# Editing a minibinder against an SCP2 domain protein

The target is an SCP2 sterol-binding domain-containing protein from Actinomycetes, possibly a single domain of it.

Target sequence: MASDTQKPKFGTVEVYELLANILNADPKWRDLAKPISYTMVYAYTAPIDKRFLLKFHQGEVVEVRDLLPGEEATADFVISGAPMVWRDLIQQKLSPTVAMASGKVKIKGSQAALLRHMKRFNYLISQLCSMDLEFS

The site is mostly helical, a hydrophobic patch with a positively charged edge. The binder is a helical miniprotein of 79 residues.

Starting binder: MSLRELYDDILRSVKKINKEKSEESLKELQELFSELQDIVEDYFDEKEKKGNKNEKEDIKIFFKVLKELAKKYLKYKKR

The predicted pose of the binder on its target:
Amino acid sequence: MASDTQKPKFGTVEVYELLANILNADPKWRDLAKPISYTMVYAYTAPIDKRFLLKFHQGEVVEVRDLLPGEEATADFVISGAPMVWRDLIQQKLSPTVAMASGKVKIKGSQAALLRHMKRFNYLISQLCSMDLEFS
Amino acid sequence: MSLRELYDDILRSVKKINKEKSEESLKELQELFSELQDIVEDYFDEKEKKGNKNEKEDIKIFFKVLKELAKKYLKYKKR
Repeated sequence: MASDTQKPKFGTVEVYELLANILNADPKWRDLAKPISYTMVYAYTAPIDKRFLLKFHQGEVVEVRDLLPGEEATADFVISGAPMVWRDLIQQKLSPTVAMASGKVKIKGSQAALLRHMKRFNYLISQLCSMDLEFS
Repeated sequence: MSLRELYDDILRSVKKINKEKSEESLKELQELFSELQDIVEDYFDEKEKKGNKNEKEDIKIFFKVLKELAKKYLKYKKR
């Protein structure tokens, strides 16, 4: 089964499509994330210049999009970072908390909601870090 | 115990680590991050039941502690 899973390429929407499948099939996440009904945008700055949207409804990812350049999207959280920073996060060379606190990752959104759901967001990131990605 | 007392205790622990250099200091900082995450979770669970009088100030305190922990961690994590 794991051998049938495609290795999504870093910096592509396929990473977030696989993440959505993992989260939606994870009963621990589904229980933990019931309060999560947000639209999240993961923004990669130059040279990737891509934004990936995940829409959650009560913990379920109900939409994954590769946003078009310049496309306006309403999101509850926008998480922005350079491709090197995202790579370091995914490869566990930099913790999400340190990245946020140091300013390497910038987060637009409710600070209260960010803190309230910190455990849930950390769980989400840990699943992203567990994926086998192609870095090329 | 009040949130301000918890904040003061965590900062005192961070100051104590500041004078030590070692792998042990990094482990202690990681433990403090984990404790802070638990405290934040409990804070919001209790506030959902009882209301939030000083939420704006409490959020500022949580972010101040997060920033101090991250600063110390980066200082001790030599590359």

Below, residues numbered above 79 belong to the target and all others to the binder. Binder positions 33–48 lie in helix 2, 52–55 in a loop and 59–74 in helix 3. All structures and outcomes here are computed, not measured, and real binding may differ. Each trial edits the parent sequence, the best design so far, and is compared with it.

## The aromatic contacts around target L115

Trial 1. What does F44Y+F63V+A70V+L74I do? Binder F44 rests on target L115 and R116, F63 on M100, Q111, L114 and L115, and A70 and L74 on V98.

Prediction: The variant comes out far behind, with no reliable placement on the target. Valine probably cannot fill the space F63 leaves, though any of the edits could contribute.

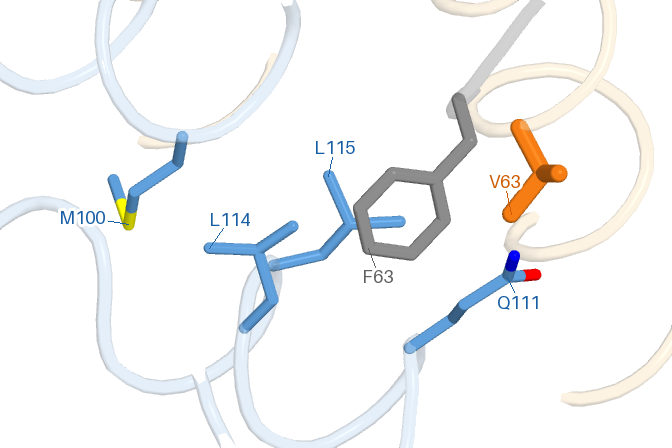
F63V beside target M100, Q111, L114 and L115, with the old side chain gray, the new one orange and target residues blue. The close-ups each come from a single predicted structure, whose polar contacts are dashed; only those that persist from model to model count as bonds in the text.

Trial 2. How does Q37D+F63L+K67F+Y73I fare? Besides the F63 contacts, binder Q37 meets target M118 and K119 and hydrogen-bonds to N122, K67 grazes A101, and Y73 covers V98.

Prediction: It is predicted to bind far worse, and no dependable complex emerges. Trading the rings at 63 and 73 for smaller side chains may loosen the hydrophobic fit.

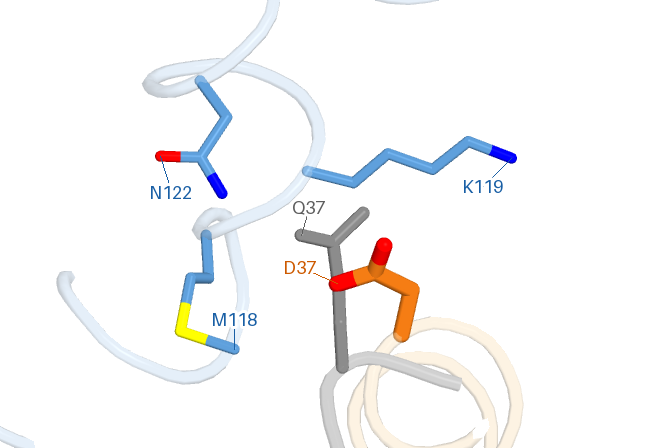
Q37D, overlaid on the parent's pose, with target M118, K119 and N122.

Trial 3. What about F44W+K67F, where F44 lies against target L115 and R116 and K67 just reaches A101?

Prediction: This pair falls far behind, its position on the target uncertain. Both edits add aromatic bulk, which may not fit at one or both sites.

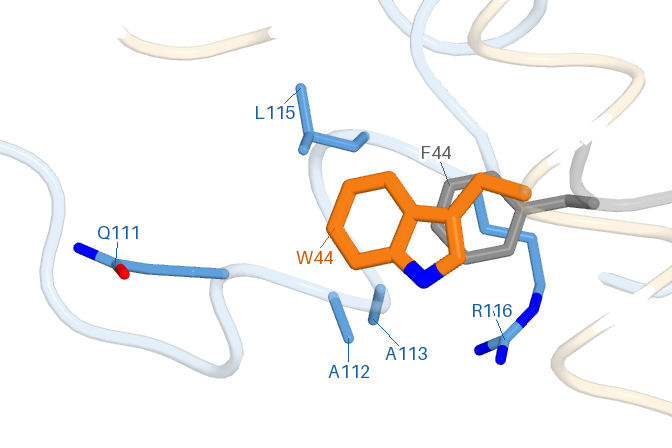
F44W, overlaid on the parent's pose, near target A112, L115 and R116.

## Helix 3 and the target's T97–S102 stretch

Trial 4. What follows from L66Y+K71D? Binder L66 lightly brushes target T97, M100, A101 and L115, while K71 has no lasting contact.

Prediction: The design comes out ahead and becomes the parent sequence. Y66 settles against T97, L115 and M118, and D71 stays off the interface. The longer ring plausibly fills space that leucine leaves open, although neither edit is tested alone.

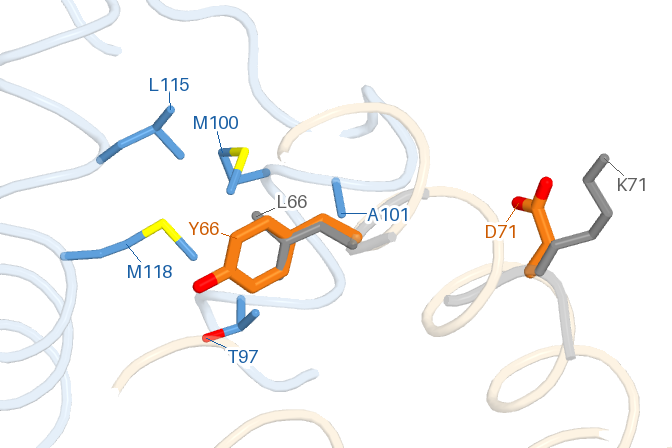
L66Y+K71D with target T97, M100, A101, L115 and M118.

Trial 5. How does Q37I+K67R+A70G compare? Binder Q37 now lies on target M118, K67 skims A101, and A70 nestles against V98, A101 and S102.

Prediction: Binding is expected to be worse. I37 meets T97 and M118, but R67 finds no steady partner and G70 only grazes A101. Binder Y66 also loses M118, and K77 its hydrogen bond to the target's K93 backbone. Helix 3 may sit less snugly in this combination.

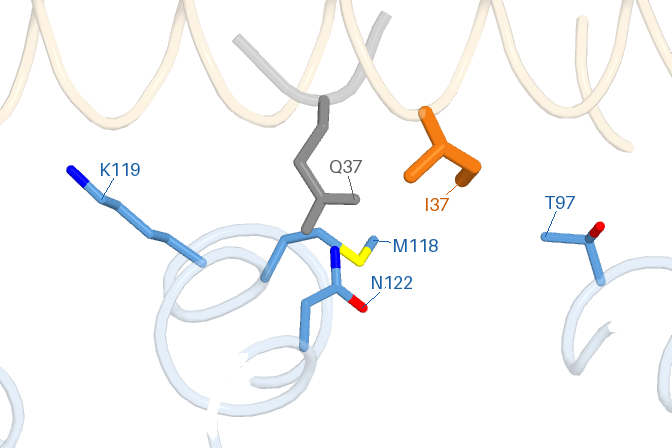
Q37I with target T97, M118, K119 and N122.

Trial 6. What happens with E55T+K67T+A70T? Loop residue E55 brushes target A112, K67 brushes A101, and A70 sits against V98, A101 and S102.

Prediction: It ends up behind the parent sequence. T55 makes no regular contact, T67 grazes T97, and T70 keeps only V98. Binder F33 lets go of T97 and V98, suggesting that branched threonine at 70 may disturb the packing nearby.

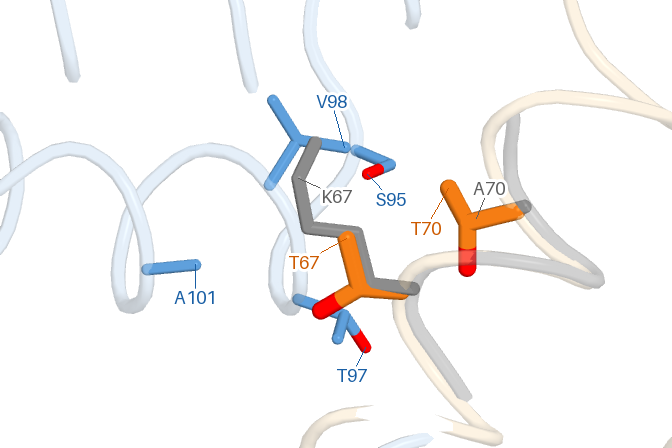
K67T+A70T near target T97, V98 and A101, with the parent overlaid on the new pose.

Trial 7. And F63L+A70I? Binder F63 fits among target M100, Q111, L114 and L115, and A70 against V98, A101 and S102.

Prediction: The pair is predicted to bind far worse, without a trustworthy bound arrangement. Leucine may leave a gap at 63, while isoleucine may crowd position 70.

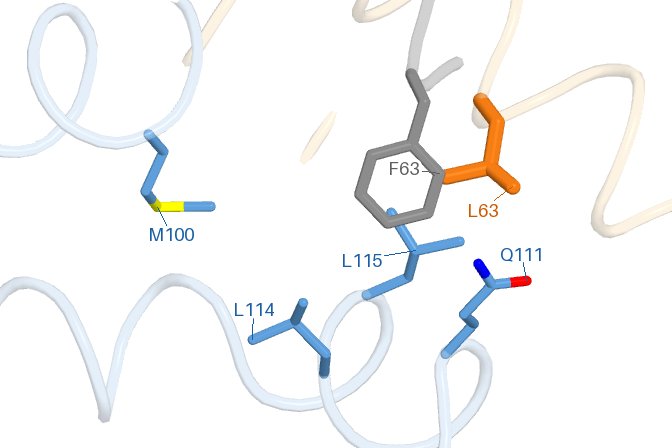
F63L with target M100, Q111, L114 and L115.

## Helix 2 and the target's charged edge

Trial 8. What comes of E41V+F44N+E55D+Y66H? Binder E41 forms a salt bridge with target K119, F44 covers A112, L115 and R116, E55 grazes A112, and Y66 meets T97, L115 and M118.

Prediction: The variant comes out behind. V41 still touches K119 and D55 has no steady partner. N44 hydrogen-bonds to the backbone of L115 and R116, and H66 to that of T97, but binder F63 loses M100 and L115. The new polar contacts apparently do not repay the lost hydrophobic packing.

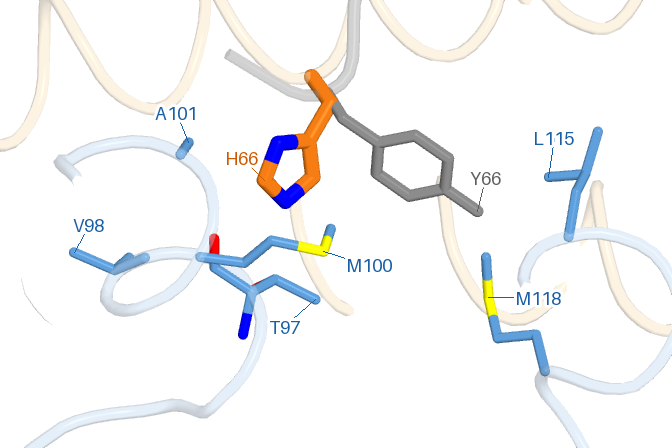
Y66H among target T97, M100, A101, L115 and M118.

Trial 9. Where does Q37I+V40A+D45T+K67R land? Binder Q37 rests on target M118 and V40 on L115, D45 has no regular partner, and K67 skims A101.

Prediction: It is predicted to bind better, and all four edits carry forward. I37 keeps M118, A40 and T45 lightly touch L115 and R116 respectively, and R67 lies against S102. Binder E48 gains packing with R116, I59 with Q111 and F62 with M118, while F63 gives up M100 and L114. Since Q37I+K67R also appears in trial 5, context seems to matter; the smaller A40 may let the helices settle differently.

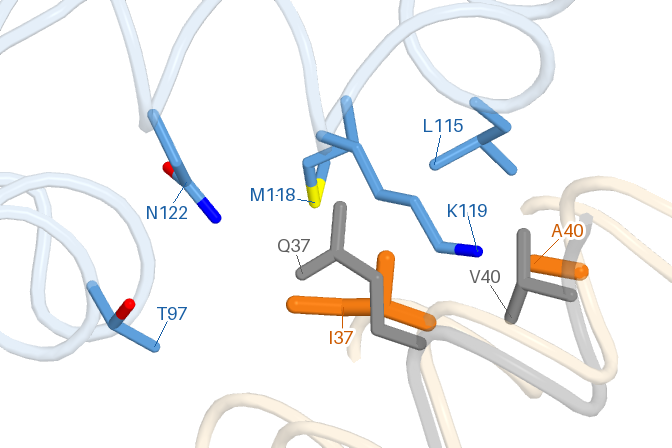
Q37I+V40A with target T97, L115, M118, K119 and N122.

Trial 10. What does E41D+F44E+R67Q change? Binder E41 pairs with the charges of target K119 and R120, F44 lies on L115, and R67 on S102.

Prediction: The design drops far behind, and the binder shifts. D41 keeps the salt bridges, while Q67 disengages. E44 leaves L115 for H117 and a salt bridge with R116, which binder E48 loses. The added acid seems merely to replace an existing charge pair at the cost of hydrophobic contact.

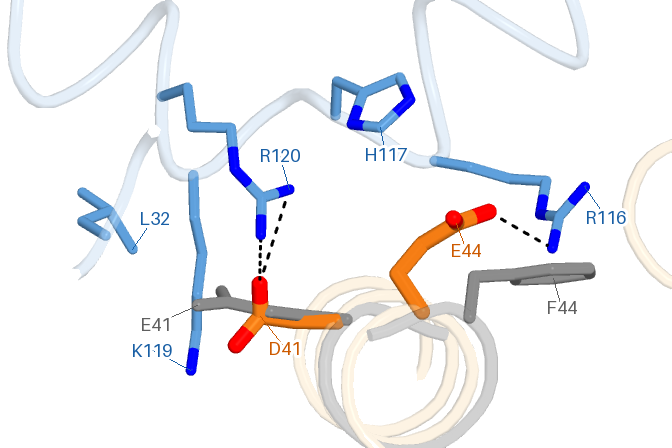
E41D+F44E near target R116, H117, K119 and R120, with the parent overlaid on the new pose.

## The loop and its flanking helices

Trial 11. What is the effect of N52L+A70G? Loop residue N52 has no consistent target contact, and A70 sits against A101 and S102.

Prediction: The result is about level, so the parent sequence stays. L52 remains unengaged, G70 brushes V98 and A101, and binder F33 picks up A101, perhaps offsetting the missing methyl group.

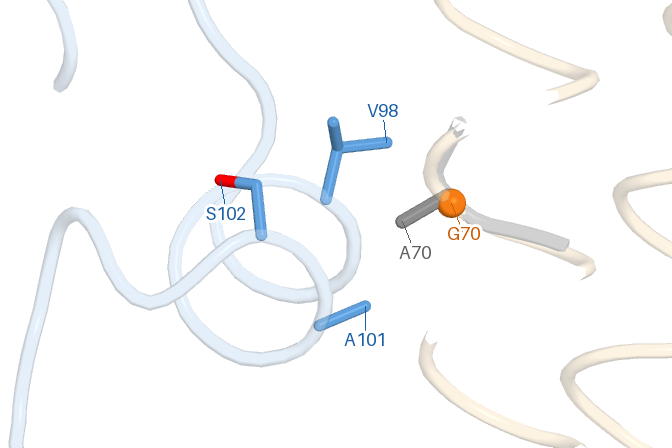
A70G with target V98, A101 and S102.

Trial 12. How about F44M+E48R+A70L? Binder F44 touches target L115, E48 forms a salt bridge with R116, and A70 abuts A101 and S102.

Prediction: Far worse binding is expected, and the complex is poorly defined. Arginine at 48 would face a like charge, and leucine may be too large for position 70.

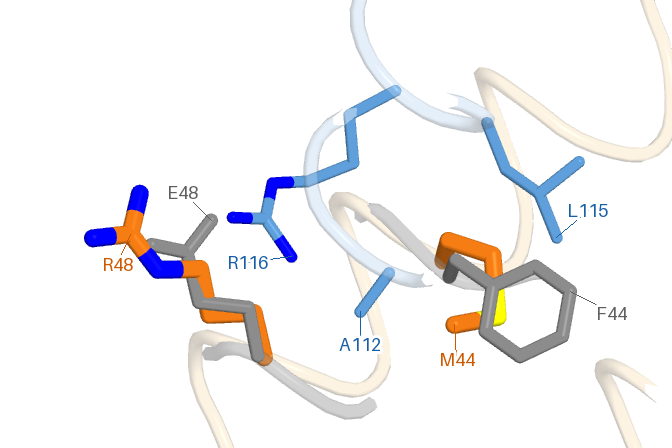
F44M+E48R with target A112, L115 and R116.

Trial 13. What does D38A+E41Y+R67F+Y73F bring? Binder D38 and E41 both form salt bridges with target K119, E41 also with R120, while R67 meets S102 and Y73 meets V98.

Prediction: This set comes out far behind, with no convincing docked position. Removing both acids near K119 may weaken the charge match, and the new rings at 41 and 67 may fit badly.

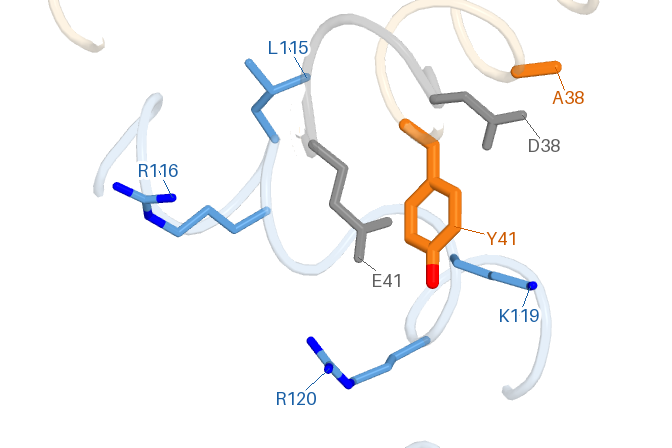
D38A+E41Y with target L115, R116, K119 and R120.

Trial 14. How does A40L+E55H+R67Q turn out? Binder A40 just reaches target L115, E55 just reaches A112, and R67 leans on S102.

Prediction: It is predicted to bind far worse and cannot be placed reliably. Leucine, larger than either alanine or the original valine, may push helix 2 away from L115, though the other edits could share responsibility.

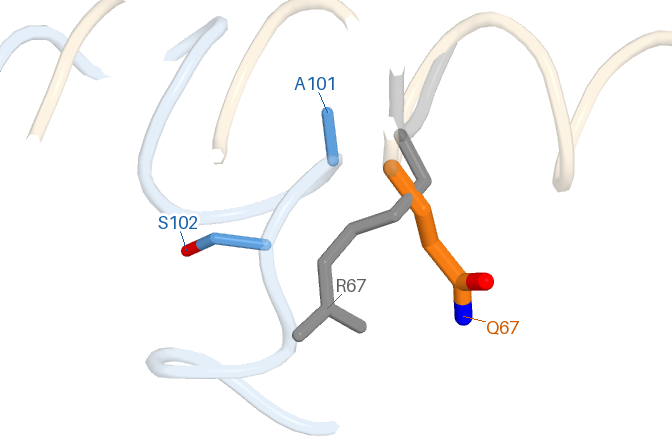
R67Q beside target A101 and S102.

Trial 15. What happens under T45D+E55V+Y66V? Binder T45 grazes target R116 and E55 grazes A112. Y66 now spans T97, M100, A101 and M118 and hydrogen-bonds to the T97 backbone.

Prediction: The variant trails far behind, with no clear binding mode. Valine has neither tyrosine's reach nor its hydroxyl, making Y66V a likely contributor.

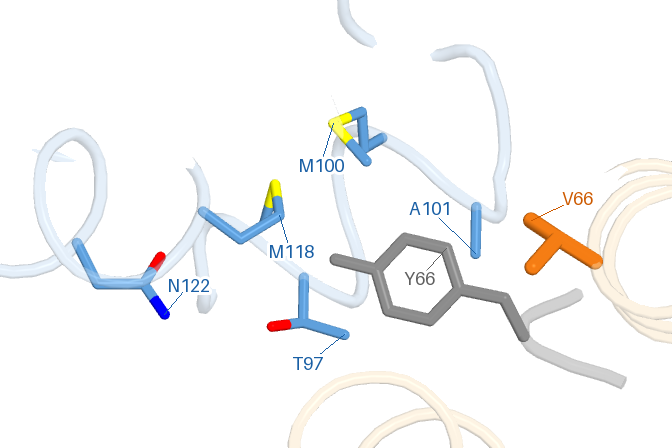
Y66V among target T97, M100, A101 and M118.

## The binder face along target L115–R120

Trial 16. What results from F33N+E41S+I61F+A70G? Binder F33 covers target T97 and V98, E41 pairs with K119 and R120, I61 has no steady contact, and A70 meets A101 and S102.

Prediction: Modelled binding is far worse. N33 hydrogen-bonds to T97 but gives up V98, and S41 trades the salt bridges for packing on K119 and a hydrogen bond to the R116 backbone. F61 stays unengaged, G70 makes only glancing contact, and binder Y66 loses A101. Thinner hydrophobic coverage is a plausible cause.

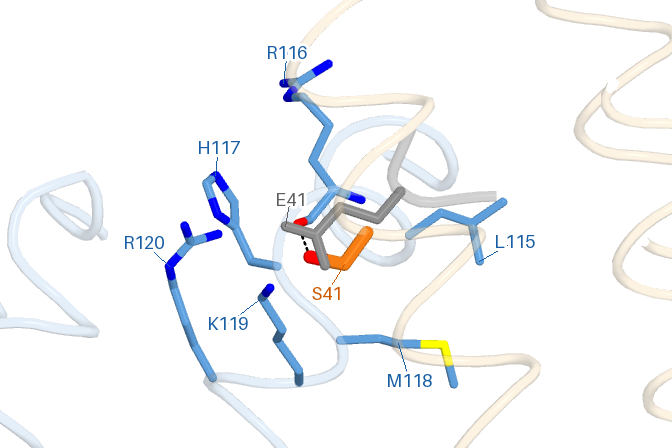
E41S near target R116, K119 and R120.

Trial 17. How does T45K+E48L+R67E perform? Binder T45 brushes target R116, E48 forms a salt bridge with it, and R67 rests on S102.

Prediction: It comes out far behind, its bound geometry unresolved. Removing an acid and adding a lysine beside R116 probably turns attraction into repulsion.

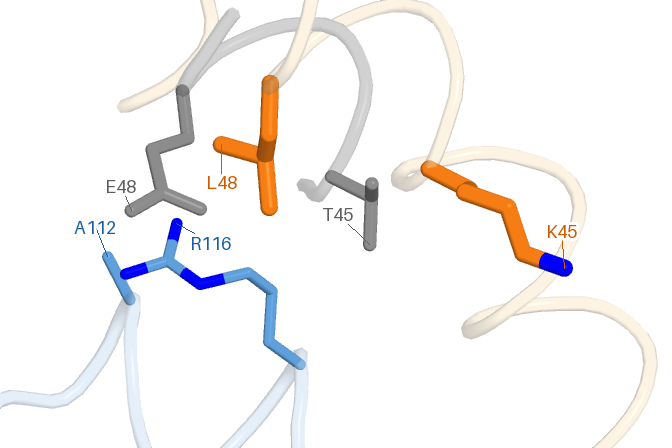
T45K+E48L with target A112 and R116.

Trial 18. What about L6K+E41V+N54P? Binder E41 forms salt bridges with target K119 and R120, while L6 in helix 1 and N54 in the loop have no lasting contact.

Prediction: The design is predicted to bind better and becomes the parent sequence. V41 lightly touches L115, R116, M118 and K119, P54 grazes A112, K6 stays off the target, and binder I59 loses Q111. These contacts do not explain the gain. Proline may stiffen the loop, but no edit is isolated, and E41V also appears in trial 8, which falls behind.

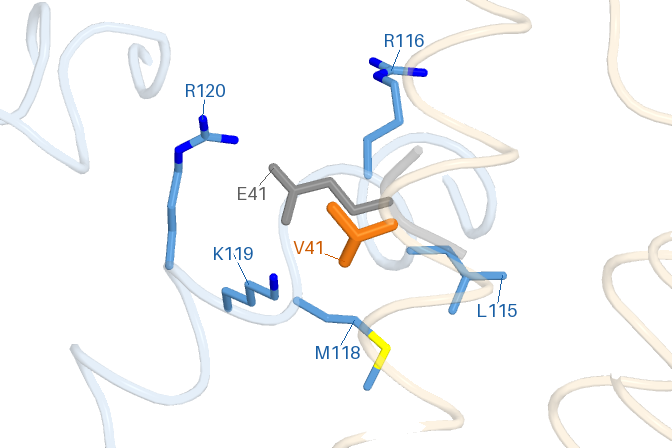
E41V with target L115, R116, M118, K119 and R120.

Trial 19. What does F44E+F62I do? Binder F44 lies against target L115 and R116, and F62 against L115 and M118.

Prediction: The pair lands far behind, with no credible placement. Both edits take a ring away from L115, probably uncovering the hydrophobic centre of the site.

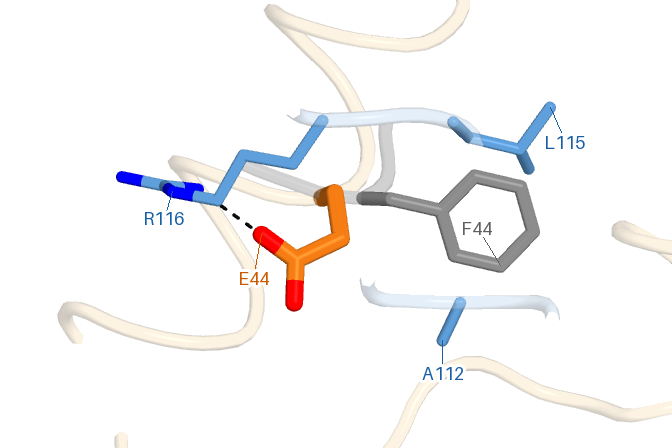
F44E with target A112, L115 and R116.

## The whole interface

The best design comes from trial 18 and carries L6K+Q37I+V40A+E41V+D45T+N54P+L66Y+K67R+K71D. It comes out far ahead of the starting binder in the prediction, with a confidently modelled interface.

Final binder: MSLREKYDDILRSVKKINKEKSEESLKELQELFSELIDIAVDYFTEKEKKGNKPEKEDIKIFFKVYRELADKYLKYKKR

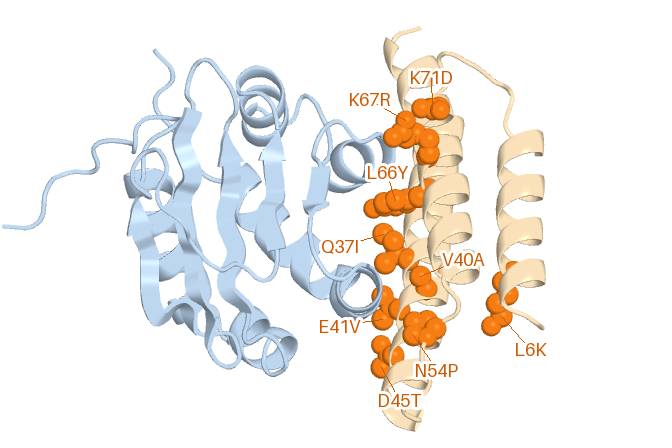
The final complex, with the target pale blue, the binder pale orange and side chains that differ from the start as orange spheres.

The predictions favor a hydrophobic cluster around target L115, built from phenylalanines at binder positions 44, 62 and 63 together with I59. Beside it they favor tyrosine at 66, which spans T97, M100, A101 and M118 and hydrogen-bonds to the T97 backbone. Binder I37 adds contact with M118, R67 reaches S102, and F33, Y73 and L74 cover V98.

Small side chains appear to suit positions 40 and 70. At the charged edge, the favored design keeps acids at 38 and 48, facing target K119 and R116, while the acid at 41 can be spared.

Because the edits come in groups, each positional rule is an inference. The predictions argue against replacing the central aromatic residues, enlarging 70, putting leucine at 40 or phenylalanine at 67, placing positive charge near target R116, and exchanging hydrophobic packing for extra polar contacts.